Engineer: The target is thioredoxin, a small redox protein, and the binder is a nanobody.

Target sequence: MVKHINQDEFEKEVLNEEGVVVVDFFATWCGPCKMLAPVLDEVQDEMKNVKIVKIDIDENSDKAYEYGVKNIPTIKIFKNGEEITTNVGFVPKNLLKEMIEKTL

Starting nanobody: EVQLVESGGGLVQPGGSLTLSCAASGFTLPIGRMAWYRQAPGKKRELVAGIYIDGSTTYMDSVKGRFTISRDNAKNSVYLQMNSLRAEDTAVYYCAAASLLGNSAPLYWGQGTLVTVSS

Folding the sequences together gives this model.
């Protein structure tokens, strides 16, 4: 189950986390975001060595602005607190797993 | 160049009313969702009301029955009618829009308009 975080938790859950953290910037009204949600759940179930979290831009717009999120969904992958890749838009499961595997 | 321009903010007494307007220009894609957010000093920005291209609306609980969002698709404009204003409604109000693009929803923000509710 992919955890929802708020902007107050971002430092702890993403920046201070050793290893790979996948962050999905989303909104509940966004069709492509709704399509991505089950993909994230499946990937988290299949890949136990990465942490996947979601952050709702309506409740956390300051954090979305800080990271330059101009389109949703946006997936950002962090490694040891450093942002290393960004994907804008829906991504199918196979491609998401490939993106994550390249960061390991 | 995509622009969102808010207007209608100002100083109003408790119990008073204001209408906020937001004009969108420069969009080449349909605008699927328009919304008003607000940010009070020392607080996080929060969604106040949203309206989708099909006319459906959402409201935060504290404004239900007092605020009404509407849109004019021909003018690419969104409005927020604010009635029965309270001191806690004091904030900078931001217009936001999301375009429809098949794989994603591009996001746009206005510069904000200040609403002050004070006696």
């Amino acid at each position: 189950m992919v955890k929802h975080i708020n902007q107050d938790e971002f430092e702890k859950e993403v920046l201070n986390e050793e290893g790979v953290v996948v962050v999905d910037f989303f909104a509940t009204w966004c069709g492509p975001c709704k399509m991505l949600a089950p993909v994230l759940d499946e990937v988290q179930d299949e890949m136990k060595n990465v942490k996947i979290v979601k952050i709702d831009i309506d409740e956390n717009s300051d954090k979305a602005y800080e990271y330059g999120v101009k389109n949703i969904p946006t997936i950002k992958i962090f490694k040891n607190g450093e942002e290393i890749t960004t994907n804008v838009g829906f991504v199918p499961k196979n491609l998401l797993k490939e993106m994550i595997e390249k960061t390991l | 160049e995509v622009q969102l321009v808010e207007s209608g903010g100002g100083l109003v007494q408790p119990g008073g009313s204001l209408t906020l307007s937001c004009a969108a220009s420069g969009f080449t894609l349909p605008i699927g969702r328009m919304a008003w957010y607000r940010q009070a000093p020392g607080k996080k920005r929060e969604l106040v009301a949203g309206i989708y291209i099909d006319g459906s609306t959402t409201y935060m609980d504290s404004v239900k029955g007092r605020f009404t969002i509407s849109r004019d698709n021909a003018k690419n404009s969104v409005y927020l009618q604010m009635n029965s204003l309270r001191a806690e409604d004091t904030a900078v109000y931001y217009c936001a829009a999301a375009s429809l693009l098949g794989n994603s929803a591009p996001l746009y923000w206005g510069q904000g308009t200040l609403v002050t509710v004070s006696s």

Where does the nanobody sit?

Analyst: On a site made mostly of loops, including target W29, C30, I57, D58 and the stretch around N71. Numbering is sequential along each chain, with no antibody scheme. The structures and binding effects may be plausible, but all are computed rather than measured.

Engineer: In the binder's CDR1, R33 rests against target W29 and forms a salt bridge with target D58. What does R33W do?

Analyst: That candidate ranks worse, so the start remains the parent sequence. Tryptophan still meets W29 but cannot pair with the charge of D58, which likely explains the cost. Binder K44 also loses its salt bridge to target D8, and some CDR3 packing goes.

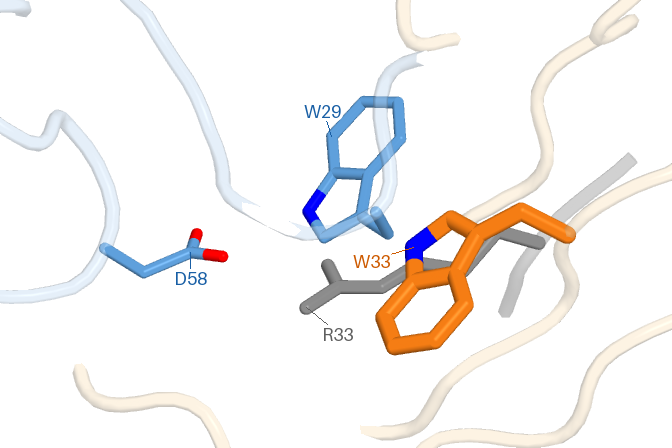
R33W beside target W29 and D58, with the old side chain gray, the new one orange and target residues blue. Dashes in these pictures mark polar contacts in a single prediction; the text follows the consensus of the predictions, so the two can differ.

Engineer: P106, in CDR3, lies against target N71. How does P106K fare?

Analyst: It is predicted to bind better and becomes the parent sequence. Lysine keeps the N71 contact, while binder A105 and L107 lose some of theirs, so the contacts don't explain the gain. Replacing a rigid proline may let the loop relax.

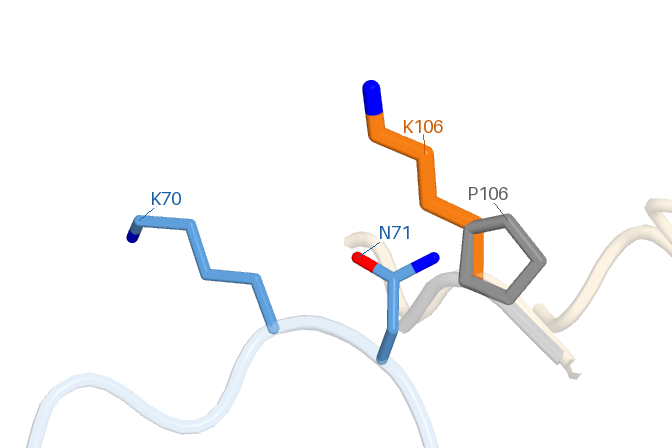
P106K with target K70 and N71.

Engineer: Its neighbor A105 shares a backbone hydrogen bond with target I72. What about A105M?

Analyst: The mutation is expected to enhance affinity and is carried forward. Methionine retains that bond and reaches target W29, C30, P32 and I72, probably filling a nonpolar patch that alanine leaves open. Binder L100 now meets P32, though binder L107 leaves W29.

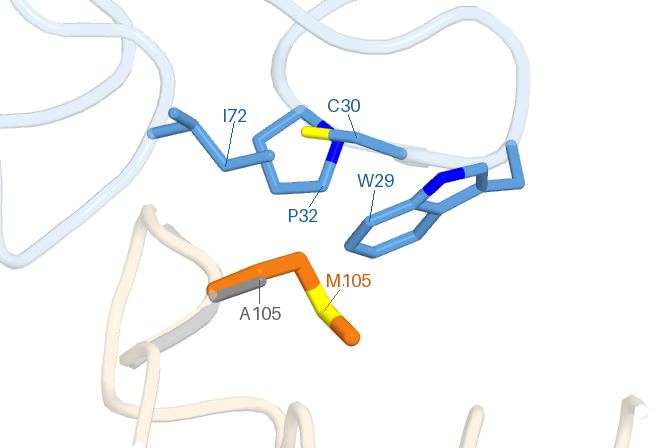
A105M with target W29, C30, P32 and I72.

Engineer: Binder K106 sits against target N71. And K106R?

Analyst: The ranking is about level, so lysine stays. Arginine also lies along N71, suggesting that either long, positive side chain serves.

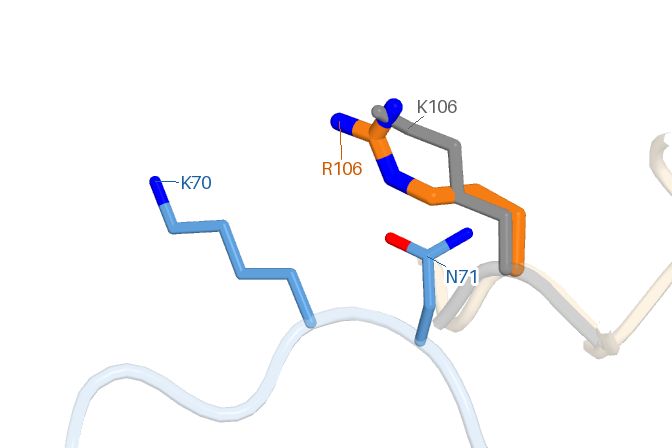
K106R with target K70 and N71.

Engineer: L100 in CDR3 touches target P32. What happens with L100V?

Analyst: Predicted binding is essentially unchanged, and the parent sequence keeps leucine. The shorter valine has no consistent contact with the target, so leucine's touch on P32 seems to add little.

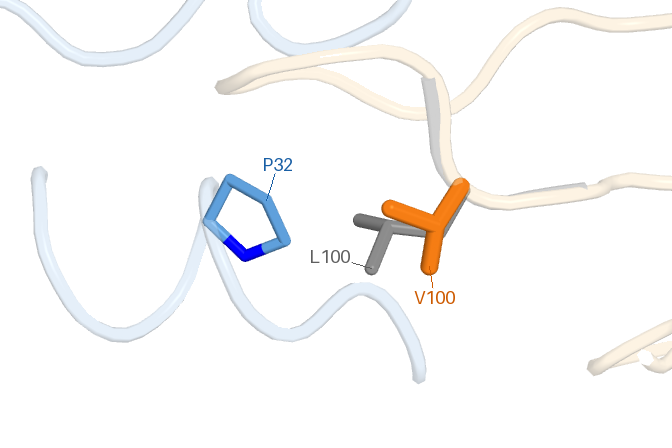
L100V with target P32.

Engineer: Back to binder K106, against target N71. What does K106N do?

Analyst: It is predicted to impair binding and is dropped. Asparagine only grazes target K70 and N71, and binder S104 loses its hydrogen bond to N71. Lysine and arginine may suit this position because of their reach, their charge or both.

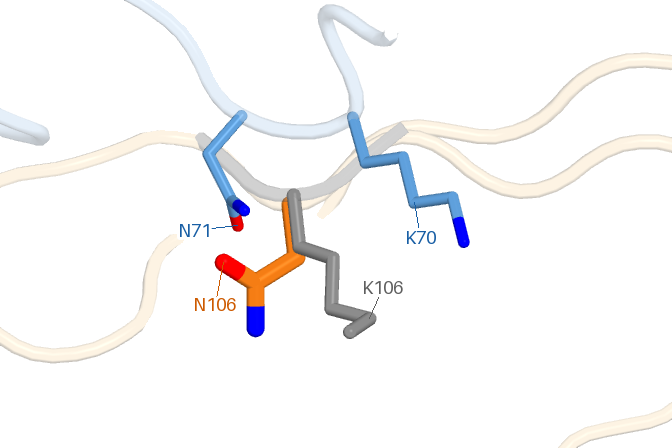
K106N with target K70 and N71.

Engineer: What if binder R33, which contacts target W29 and pairs with D58, is changed by R33E?

Analyst: The candidate ranks far worse, and arginine stays. No reliable pose emerges, so its contacts are unknown. A negative glutamate would plausibly repel D58 where arginine attracts it.

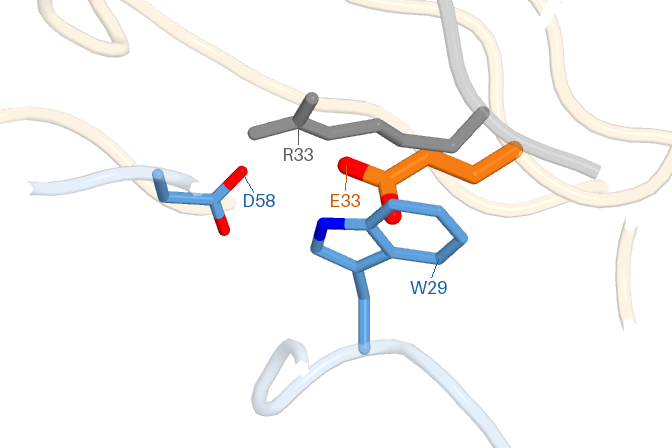
R33E with target W29 and D58.

Engineer: Binder M105 nestles among target W29, C30, P32 and I72. How does M105R compare?

Analyst: It is predicted to destabilize the complex severely and is set aside. This variant cannot be placed on the target with confidence. The likely problem is the cost of burying a charge in a nonpolar patch.

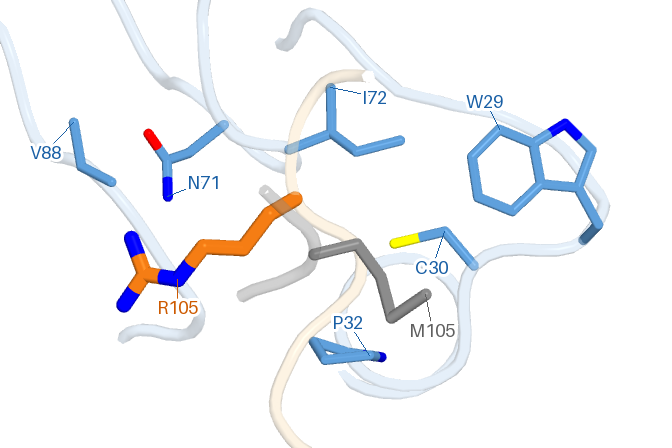
M105R laid onto the earlier design's pose, with target W29, C30, P32, N71, I72 and V88.

Engineer: And R33Q, at the binder arginine that engages target W29 and D58?

Analyst: Affinity is expected to fall sharply, so the parent sequence stands. Glutamine keeps the W29 contact, and there is new packing of binder N103 on target F90 and binder L107 on W29. The salt bridge is gone, however, and a neutral polar group apparently cannot replace it.

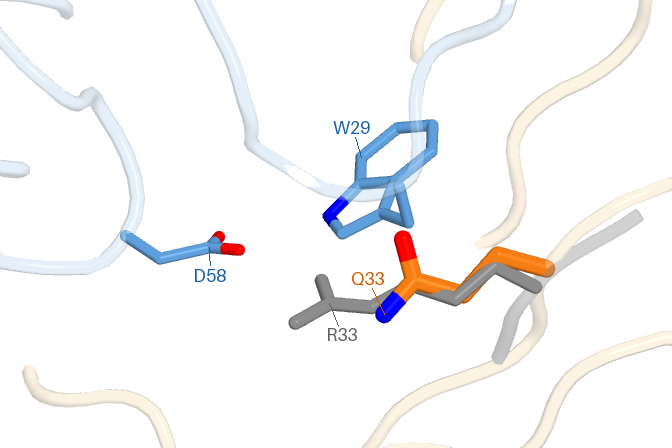
R33Q with target W29 and D58.

Engineer: G32 in CDR1 makes no lasting contact with the target. What comes of G32Y?

Analyst: This mutation is predicted to stabilize the complex and joins the parent sequence. Tyrosine settles against target W29, although binder M105 loses touch with target P32. The added ring probably covers tryptophan surface that glycine cannot reach.

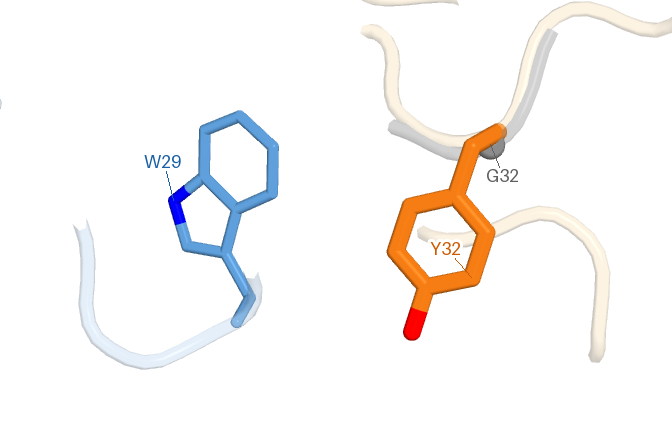
G32Y with target W29.

Engineer: Y52 in CDR2 also leans on target W29. What about Y52L?

Analyst: It ranks better and is kept. Leucine still contacts W29, and Y37 in the binder's framework gains contact with target S61. A smaller nonpolar side chain may fit more comfortably among the residues around W29, though the contacts don't settle that.

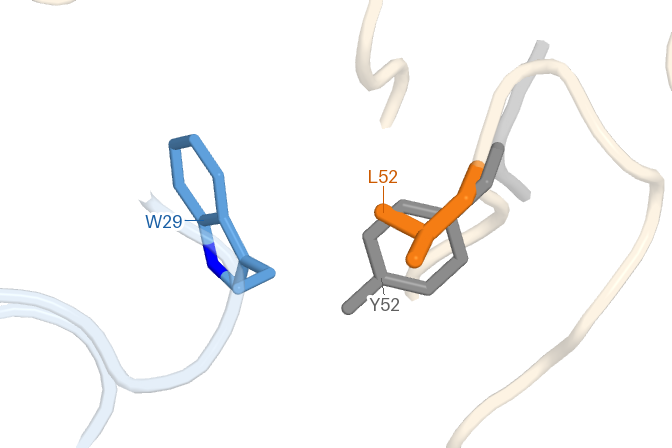
Y52L with target W29.

Engineer: Binder M105 now touches target W29, C30 and I72. How does M105V do?

Analyst: The candidate is predicted to bind worse, so methionine remains. Valine meets target W29, C30 and P32 and keeps the backbone bond to I72, but no longer packs against that residue. A new hydrogen bond from binder Y32 to the W29 backbone appears not to compensate. Methionine's reach across the patch probably matters.

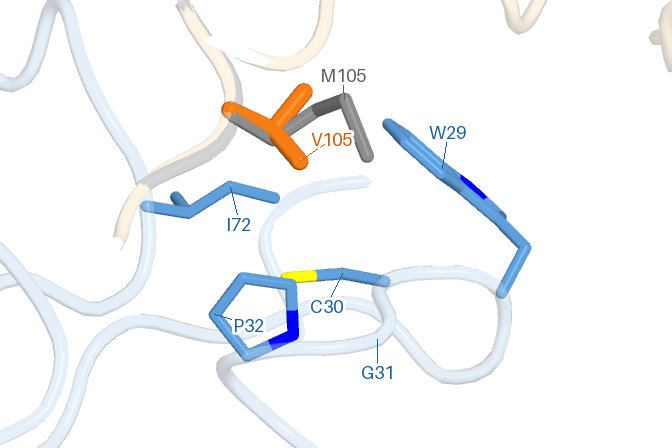
M105V with target W29, C30, G31, P32 and I72.

Engineer: Binder L52 rests on target W29. What is the effect of L52G?

Analyst: It is expected to reduce affinity, and leucine is retained. Glycine has no side chain and makes no persistent target contact. Leucine's advantage over tyrosine therefore seems to be a matter of fit, with some bulk still needed against W29.

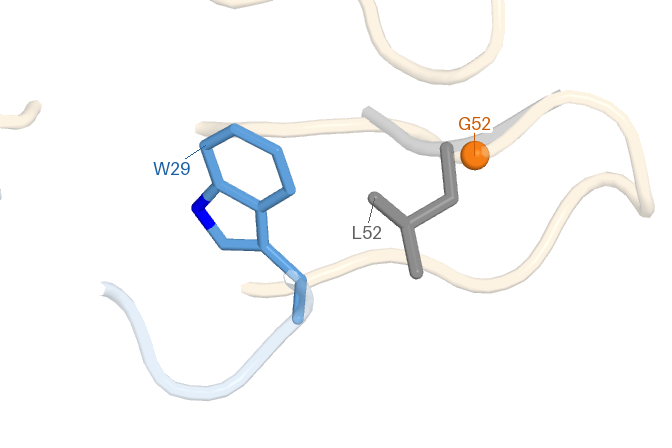
L52G with target W29.

Engineer: Binder R33 still lies on target W29 and pairs with D58. What does R33L give?

Analyst: Much worse predicted binding, so it is not adopted. Leucine touches W29 but forms no salt bridge. Other contacts shift: binder Y32 leaves W29, for example, while binder Y37 packs against D58 and binder K44 bonds to the backbone of target E59. The new contacts seem unable to offset the missing charge pair.

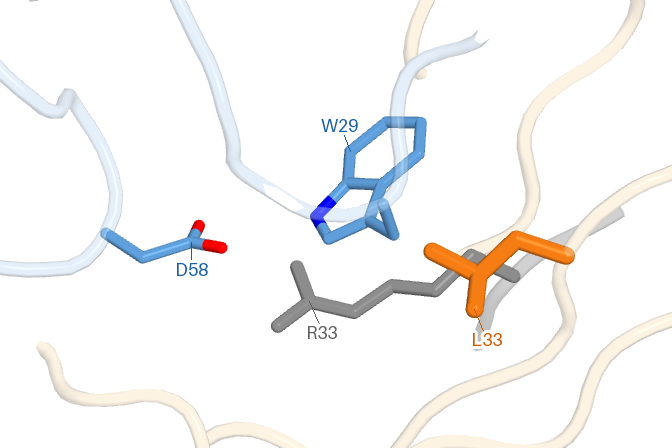
R33L with target W29 and D58.

Engineer: And R33M, replacing the same arginine beside target W29 and D58?

Analyst: It is predicted to impair binding greatly, leaving the parent sequence as it is. Methionine preserves the W29 contact without the salt bridge, while binder Y37 parts from target S61 and binder L107 from target I72. Length and flexibility alone appear insufficient.

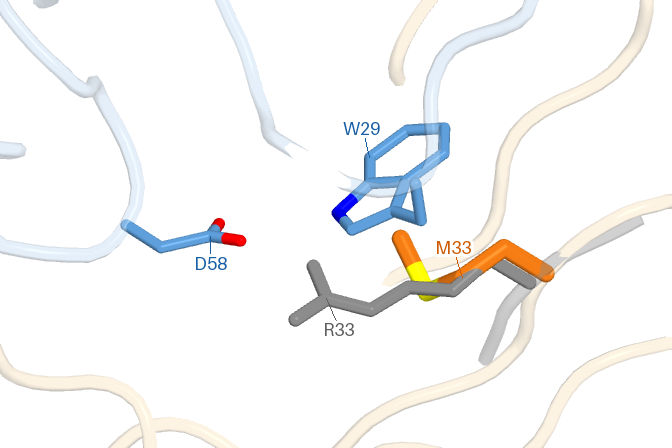
R33M with target W29 and D58.

Engineer: How about R33N, where the binder's arginine meets those same target residues?

Analyst: That candidate ranks far worse and is dropped. Asparagine still touches W29, and the D58 salt bridge is lost with no other change in contacts. This supports the inference that the charge pair is what sets arginine apart.

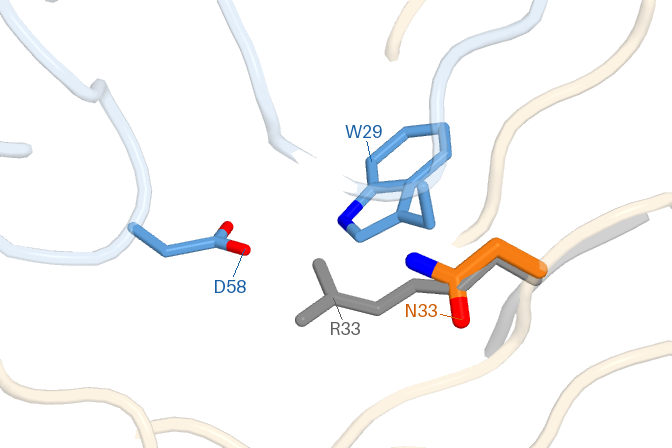
R33N with target W29 and D58.

Engineer: N103 in CDR3 touches target G89 and hydrogen bonds to the backbone of target F90 through both its backbone and its side chain. What does N103T change?

Analyst: It ranks about the same, so asparagine stays. Threonine keeps the G89 contact and the backbone pairing, and trades the side-chain bond for packing against F90. Those changes may cancel, or the backbone pairing may be what counts.

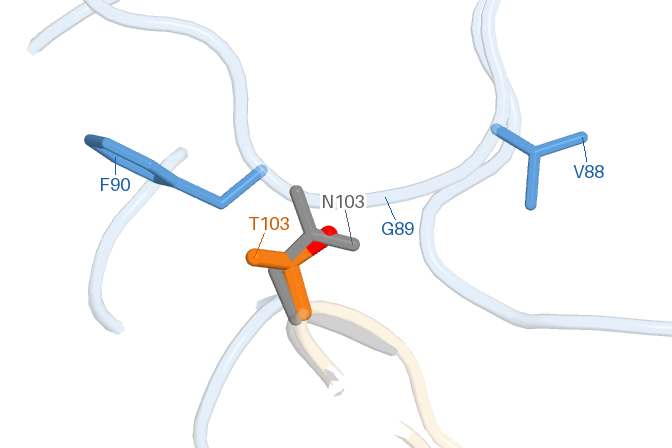
N103T with target V88, G89 and F90.

Engineer: Which design ranks best overall?

Analyst: The one carrying G32Y, Y52L, A105M and P106K. It is predicted to bind far better than the start, and its interface is modelled with confidence.

Its sequence: EVQLVESGGGLVQPGGSLTLSCAASGFTLPIYRMAWYRQAPGKKRELVAGILIDGSTTYMDSVKGRFTISRDNAKNSVYLQMNSLRAEDTAVYYCAAASLLGNSMKLYWGQGTLVTVSS

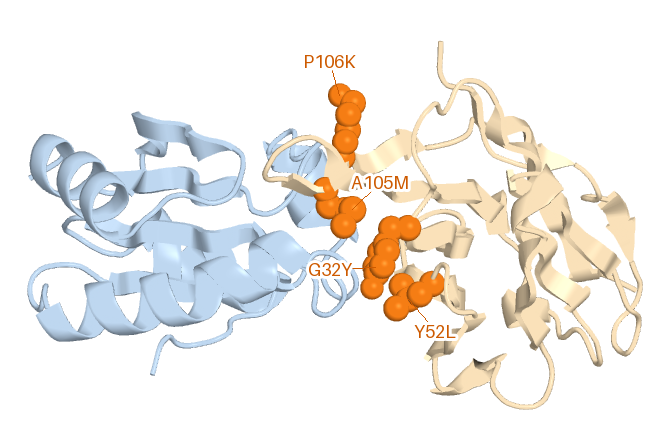
The whole final complex, with the target pale blue, the binder pale orange and the side chains that differ from the start as orange spheres.

Engineer: So what does this target want from a binder?

Analyst: The predictions favor surrounding target W29 while pairing with target D58. Arginine at binder position 33 does both, and every replacement tried ranks worse, most by a wide margin. Around W29, they favor an aromatic tyrosine at binder position 32, a medium-sized nonpolar leucine at 52, and a long nonpolar methionine at 105 that also reaches target C30 and I72. At binder position 106, lysine or arginine suits the contact with target N71.

In the modelled complex, binder residues 103, 105 and 107 form backbone hydrogen bonds with target F90, I72 and K70, respectively. Framework residues Y37, K44, R45 and L47 extend the interface, though no mutation tests them. Binder positions 100 and 103 tolerate the modest swaps tried.

The predictions argue most strongly against removing or reversing the binder's positive charge at 33 and putting a charged arginine at 105. They also disfavor short side chains at 105, glycine at 32 or 52, and proline or asparagine at 106.